Q: The target is an 8-oxo-dGTP diphosphatase from an unclassified Moorella.

Target sequence: MSTSDTQNPKPPTLVTAGVIFNEGKVLIAQRKKGDRLAGKWEFPGGKVEPKEKPKDCLIRELKEELGIEVEVIDIFHAFTYQYPWGKMQFIAYLARLTPASREPEAIECEDYRWVPIKDLPEYDFVPADWEIVGELLKLIAIH

Starting minibinder: MIVEVRFENGKDYITVKFYLSDDGKKLLSFDVESSSKDPADVLQYLIGLMDKTDDSLLRKFLAKIFEYFYNKYSQ

Predicted complex (target, then binder):
């Protein structure tokens, strides 16, 4: 009947995002109509599914959303964010297109763009992804 | 070189000791000491530790350790 929720804590919701560079620009995608936060921009990725490794999640999501193949290079940034519908842990991965990858295609997003880091603040990002924008801006703050 | 970071929340804690290369740019190994052996607790403590760690490189190392435990927990 009722279950004791104190006996089986669940892991945090883990979300992956890809920071993908090509020719000095980074890839961003626009959330499609019908999605939560529709029309806002994000670094493409998604929630890690049960029994899925985070890097595999990113690779799967990028194929599904944009039709691209990537090699994960390293972790770029990690942070938590509290949305009204839940607390989420993010891992943003640095990645690159594999040589066999096709150009991006807007499959499960409204649009995509290759954007110089300096221009990222001109876009209306989902709230959590401003953490990633901020980390990227540090790369060009060297004078 | 050895760097240590710690997170505490009441009686709950985690301590991570990083064993780094001489230039501090590579994580060679790590040790974790936690108030709990429950994987779900360890993941929550690592989140708290990452949130309190401002250094970008150490935060990246912590995220790698988090990924390691996450993979073990969710298998």

A: All structures and binding outcomes here are computational predictions, not measurements.

Q: The first design changes the binder's aspartate 38 to glutamate and aspartate 51 to tyrosine. What happens?

A: Predicted affinity falls sharply, and the model cannot place the binder reliably. Asp38, in a loop, only grazed target Pro9, but Asp51 on the first helix hydrogen-bonded to target Thr80. A bulky ring may not suit that polar spot, though either substitution could be responsible. The start remains the running best.

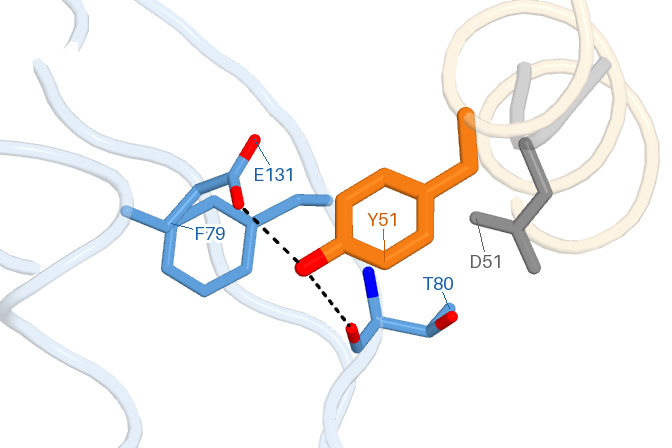
Aspartate 51 to tyrosine near target Phe79, Thr80 and Glu131, with the old side chain gray, the new one orange and target residues blue. Here and below, any dashes link polar atoms that lie close in one sampled model; only those that persist from model to model count as bonds in the text.

Q: What about aspartate 12 to glutamine with lysine 60 to arginine?

A: This is a better predicted binder and becomes the running best, carrying both substitutions forward. Binder position 12, on a strand, has no lasting target contact either way. On the second helix, Lys60 rested against target Ile75. Arg60 keeps that contact, lies against Phe76, hydrogen-bonds to its backbone and forms a salt bridge with Glu135. Arginine's broad, charged tip plausibly explains the gain, even as binder Leu43 and Phe66 lose touch with target Pro12.

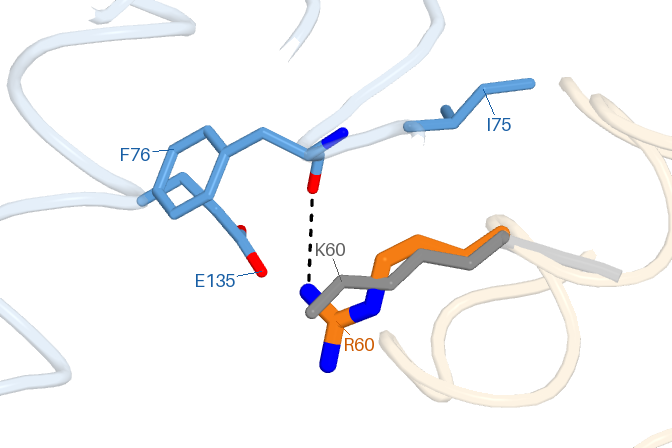
Lysine 60 to arginine beside target Ile75, Phe76 and Glu135.

Q: And arginine 60 to leucine with lysine 64 to isoleucine?

A: Computed binding goes down steeply. Leu60 retains only the contact with target Ile75. Lys64, one helical turn along, paired with target Asp74 and leaned on Ile75, whereas Ile64 hardly reaches Ile75. Both salt bridges disappear, suggesting that hydrocarbon alone serves this acid-flanked patch poorly.

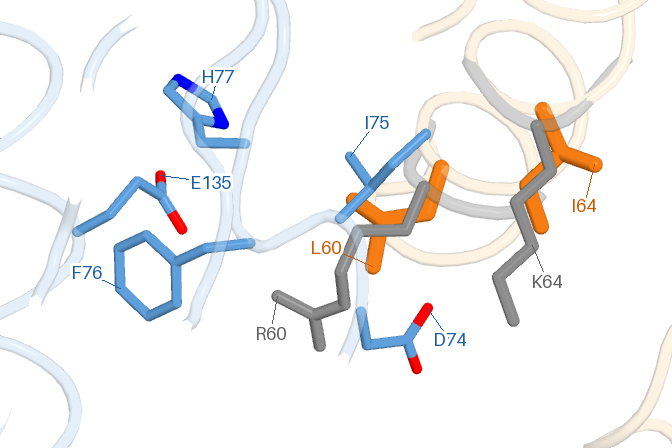
Arginine 60 to leucine and lysine 64 to isoleucine, with target Asp74, Ile75, Phe76 and Glu135.

Q: How does arginine 60 to lysine fare with glutamine 75 to glutamate?

A: The pair is predicted to impair binding. Lys60 touches target Ile75 and pairs with Asp74, giving up Phe76 and Glu135. The binder's last residue, 75, only brushes target Lys51 in either form. This suggests that arginine offers more than charge, although the reversal is not tested alone.

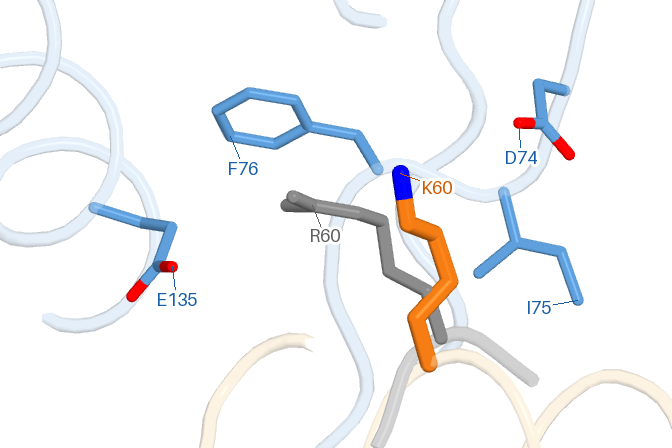
Arginine 60 to lysine among target Asp74, Ile75, Phe76 and Glu135.

Q: What comes of aspartate 51 to serine and lysine 64 to phenylalanine?

A: The design is a much poorer predicted binder, with no dependable docked arrangement. Serine is shorter than the aspartate that bonded to target Thr80, and phenylalanine cannot form a salt bridge with target Asp74. Either loss could matter.

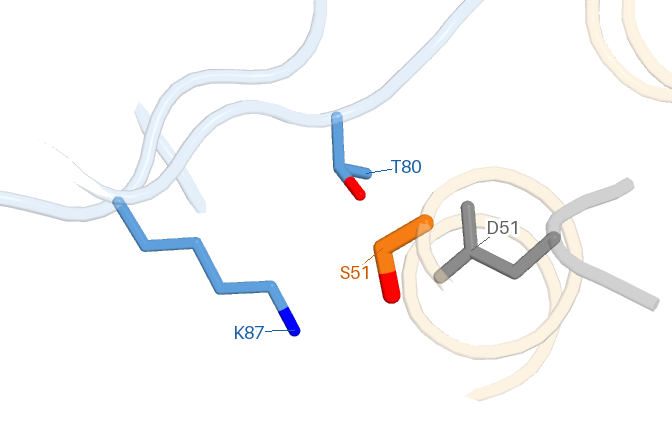
Aspartate 51 to serine, overlaid on the running best's pose near target Thr80 and Lys87.

Q: Suppose the design has isoleucine 47 to lysine and asparagine 71 to lysine?

A: Predicted affinity drops heavily, and the binder's placement becomes uncertain. Ile47, on the first helix, sat against target Pro12 and Gln89, while Asn71, on the second, touched target Lys53. One new charge replaces a hydrophobic contact and the other may repel that lysine.

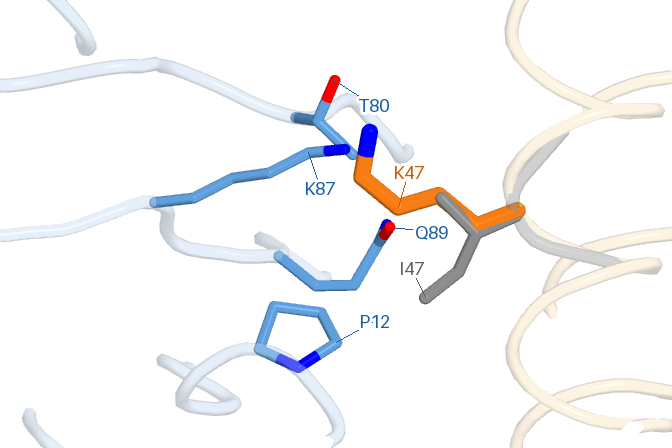
Isoleucine 47 to lysine, superimposed on the running best's pose beside target Pro12, Thr80, Lys87 and Gln89.

Q: What of isoleucine 47 to asparagine with serine 56 to tyrosine?

A: These are predicted to be strongly deleterious. Asn47 touches target Thr80 and hydrogen-bonds to Gln89 but leaves Pro12. At the start of the second helix, Ser56 bonded to target Glu135, while Tyr56 bonds to the Phe76 backbone. Binder Arg60 shifts from target Phe76 and Glu135 toward Asp74 and the Ile75 backbone. The new hydrogen bonds apparently fail to repay what is displaced.

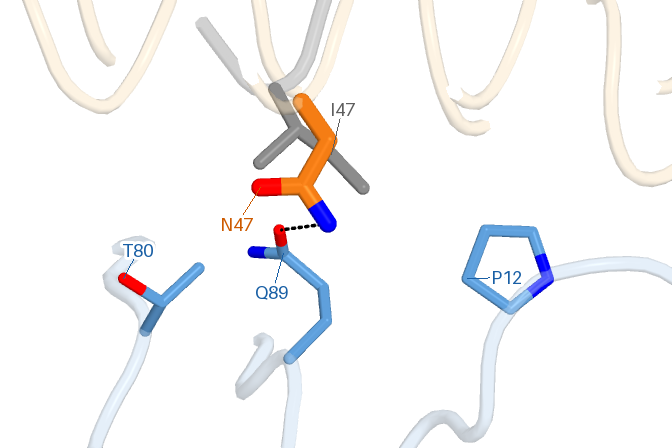
Isoleucine 47 to asparagine with target Pro12, Thr80 and Gln89.

Q: How about serine 56 to alanine and glutamate 67 to arginine?

A: Computed binding goes far down, leaving no trustworthy model of the complex. Alanine lacks the hydroxyl that bonded to target Glu135. Glu67, midway along the second helix, touched target Ile75 and Tyr93 and hydrogen-bonded to the latter. Arginine cannot accept that bond and brings positive charge near target Lys55, which may add to the cost.

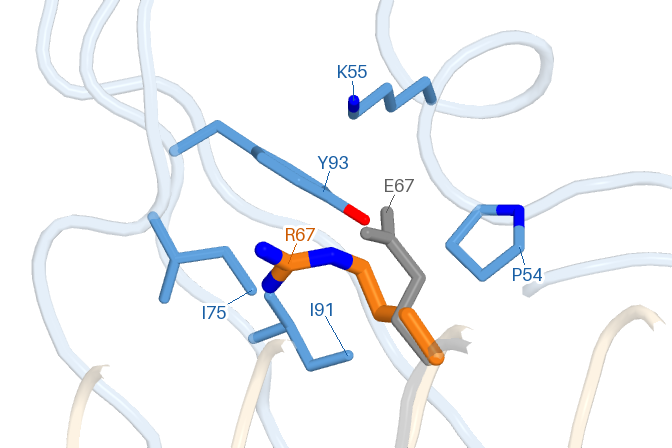
Glutamate 67 to arginine, laid onto the running best's pose near target Lys55, Ile75 and Tyr93.

Q: And serine 56 to tyrosine with glutamate 67 to aspartate?

A: Predicted binding is greatly impaired, with no reliable placement. Aspartate keeps the charge but is one carbon shorter, so it may not reach target Tyr93. Tyr56 also appeared in an earlier, much poorer predicted binder, so the shorter acid cannot be singled out.

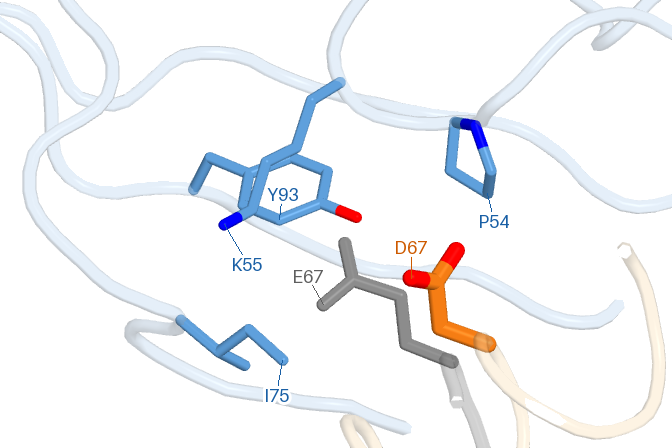
Glutamate 67 to aspartate near target Lys55, Ile75 and Tyr93.

Q: What follows from arginine 59 to leucine and glutamate 67 to proline?

A: Predicted affinity plunges, and the binding position is unresolved. Arg59, on the second helix, hydrogen-bonded to the backbone of target Ala78, which leucine's side chain cannot do. Proline removes the acid that met target Tyr93 and may also distort the helix.

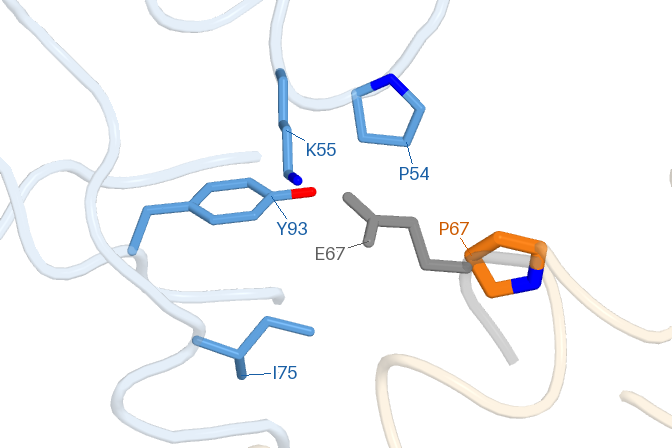
Glutamate 67 to proline, set on the running best's pose by target Lys55, Ile75 and Tyr93.

Q: What do methionine 50 to isoleucine and serine 74 to glutamate do?

A: Together they are predicted to be neutral, and neither is kept. Met50, on the first helix, skimmed target Ala78 and Gln89, and Ile50 settles against Ala78. Binder position 74 only grazes target Lys51 before and after, so the added acid finds no salt bridge. Both positions appear peripheral here.

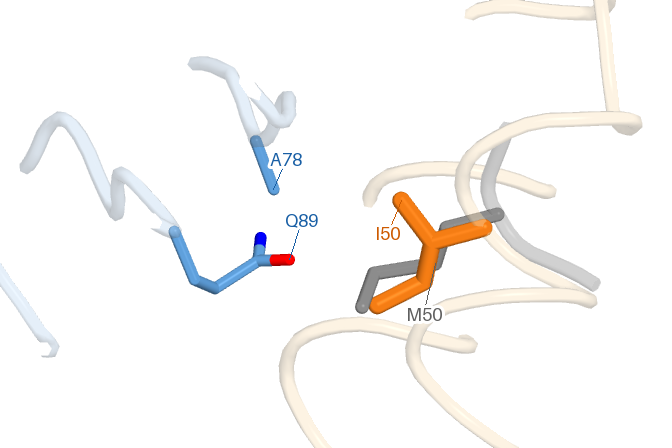
Methionine 50 to isoleucine beside target Ala78 and Gln89.

Q: How does the design with arginine 60 to glutamine and lysine 64 to methionine compare?

A: It is a far poorer predicted binder. Gln60 preserves the hydrogen bond to the target's Phe76 backbone, and Met64 makes only glancing contact with Ile75. Binder Ala40 gains target Pro9, but the salt bridges to Glu135 and Asp74 are gone. Long, uncharged side chains seem insufficient for this pair of positions.

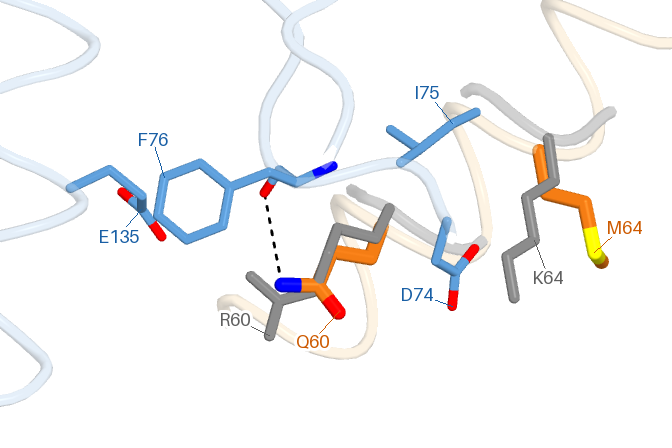
Arginine 60 to glutamine and lysine 64 to methionine, facing target Asp74, Ile75, Phe76 and Glu135.

Q: What about glutamine 44 to tyrosine and glycine 48 to alanine?

A: Predicted affinity rises greatly, and this becomes the running best, with both substitutions retained. Gln44, on the first helix, hydrogen-bonded to the backbone of target Lys10. Tyr44 lies against Asn8, Pro9 and Pro12 and bonds to the Pro9 backbone, in keeping with the way aromatic rings often nestle against prolines. Binder Asp38 gains a salt bridge to target Lys10, Ala40 touches that lysine, and Leu43 regains Pro12. Position 48 has no persistent target contact, but alanine may steady the helix, so the credit may be shared.

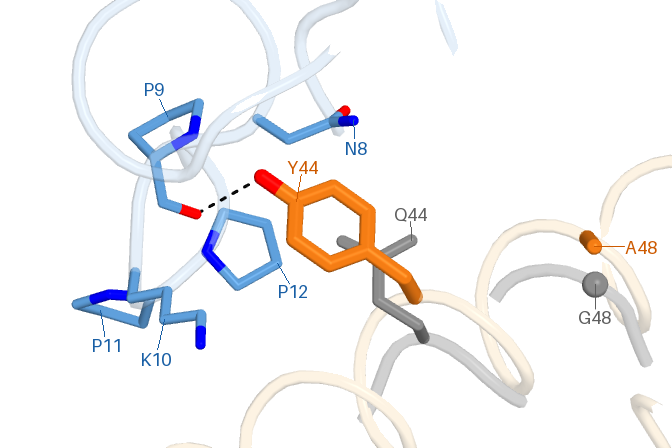
Glutamine 44 to tyrosine and glycine 48 to alanine, with the target segment from Asn8 to Pro12.

Q: And methionine 50 to phenylalanine with tyrosine 73 to leucine?

A: Computed binding goes down. Phe50 presses against target Ala78 and Gln89, and binder Asp41 gains a salt bridge to target Lys10. However, Leu73, late in the second helix, keeps only target Pro11, where Tyr73 also touched Lys10. Binder Asp51 stops resting against target Thr80, and Phe66 loses Ile91. Added bulk at 50 may unsettle its neighbors, or the ring at 73 may be missed.

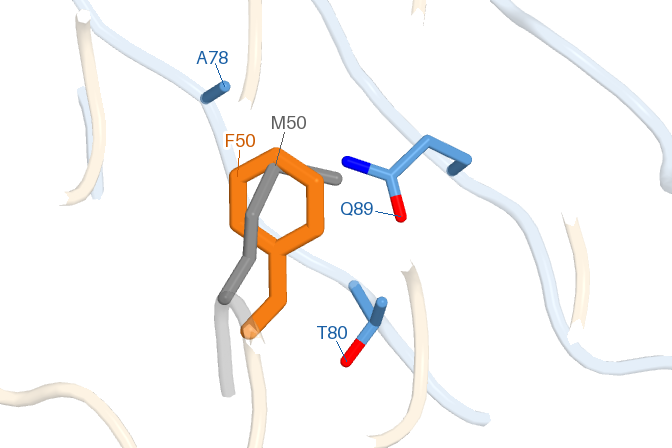
Methionine 50 to phenylalanine near target Ala78, Thr80 and Gln89.

Q: What happens with tyrosine 44 to phenylalanine and alanine 63 to glycine?

A: The combination is predicted to impair binding severely. Phe44 touches target Lys10 and Pro12 but loses Asn8 and Pro9, including the hydrogen bond. Gly63 retains little of alanine's contact with target Ile75 and may loosen the second helix. Binder Met50 gains contacts, but Asp38 and Ala40 release target Lys10, and Arg59 loses its bond to Ala78. The missing hydroxyl, the missing methyl or both could be responsible.

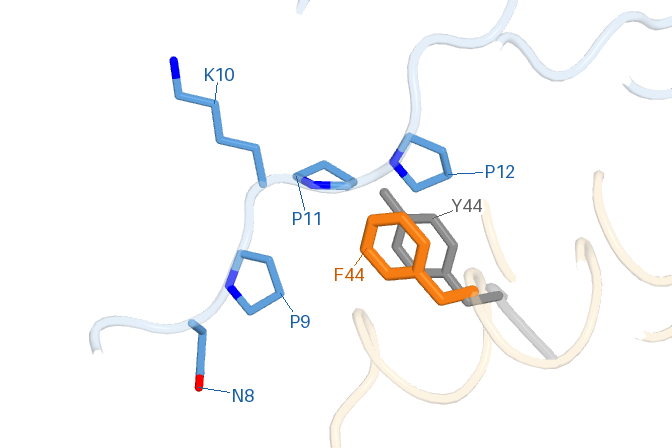
Tyrosine 44 to phenylalanine alongside target Asn8 through Pro12.

Q: What about leucine 43 to valine and tyrosine 44 to isoleucine?

A: Predicted affinity falls a long way. Val43 meets target Pro11 instead of Pro12, and Ile44 touches Pro9, Lys10 and Pro11 without a hydrogen bond. Binder Asp38 and Ala40 lose target Lys10, and Tyr70 loses Pro11. These smaller, beta-branched residues probably fit the target's loop less well and are less suited to a helix.

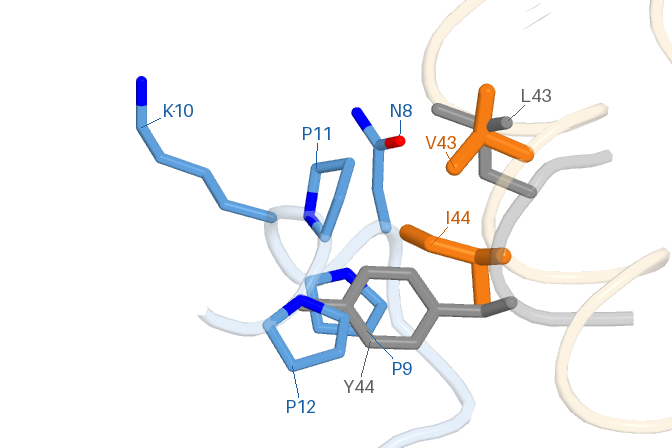
Tyrosine 44 to isoleucine and leucine 43 to valine beside target Asn8 through Pro12.

Q: Which design is best overall?

A: The one combining aspartate 12 to glutamine, glutamine 44 to tyrosine, glycine 48 to alanine and lysine 60 to arginine. It is a far better predicted binder than the start, with a confidently modelled interface.

Final sequence: MIVEVRFENGKQYITVKFYLSDDGKKLLSFDVESSSKDPADVLYYLIALMDKTDDSLLRRFLAKIFEYFYNKYSQ

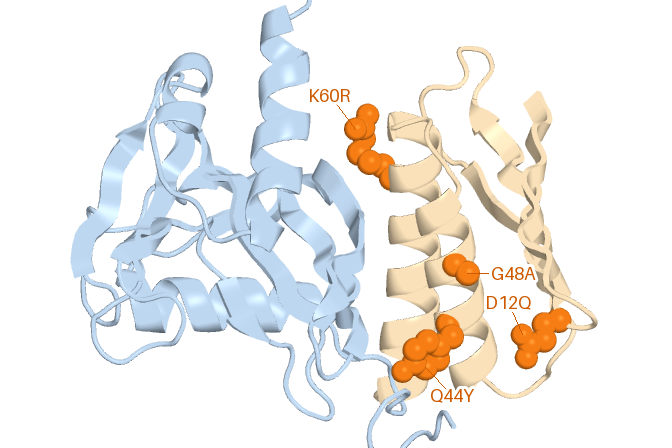
The final complex, with the target pale blue, the binder pale orange and side chains that differ from the start as orange spheres.

Q: What does this target want from a binder?

A: The predictions favor two contacting helices, though paired substitutions leave individual contributions uncertain. On the first, they favor Tyr44 against the target's proline-rich loop, hydrophobic Leu43 and Ile47 at Pro12, and Asp51 by Thr80 and Lys87. Nearby, binder Asp38 pairs with target Lys10.

On the second helix, they favor Arg60 and Lys64, which rest on target Ile75 while pairing with Glu135 and Asp74. Binder Ser56, Arg59 and Glu67 supply hydrogen bonds to target Glu135, the Ala78 backbone and Tyr93, and Ala63 sits against Ile75. Binder Phe66 and Tyr70, never varied, cover the hydrophobic patch around target Leu14, while Tyr73 meets Pro11.

The predictions disfavor removing both positive charges at binder positions 60 and 64, making 47 polar, replacing Tyr44, Asp51, Ser56 or Glu67, and putting glycine or proline in the second helix.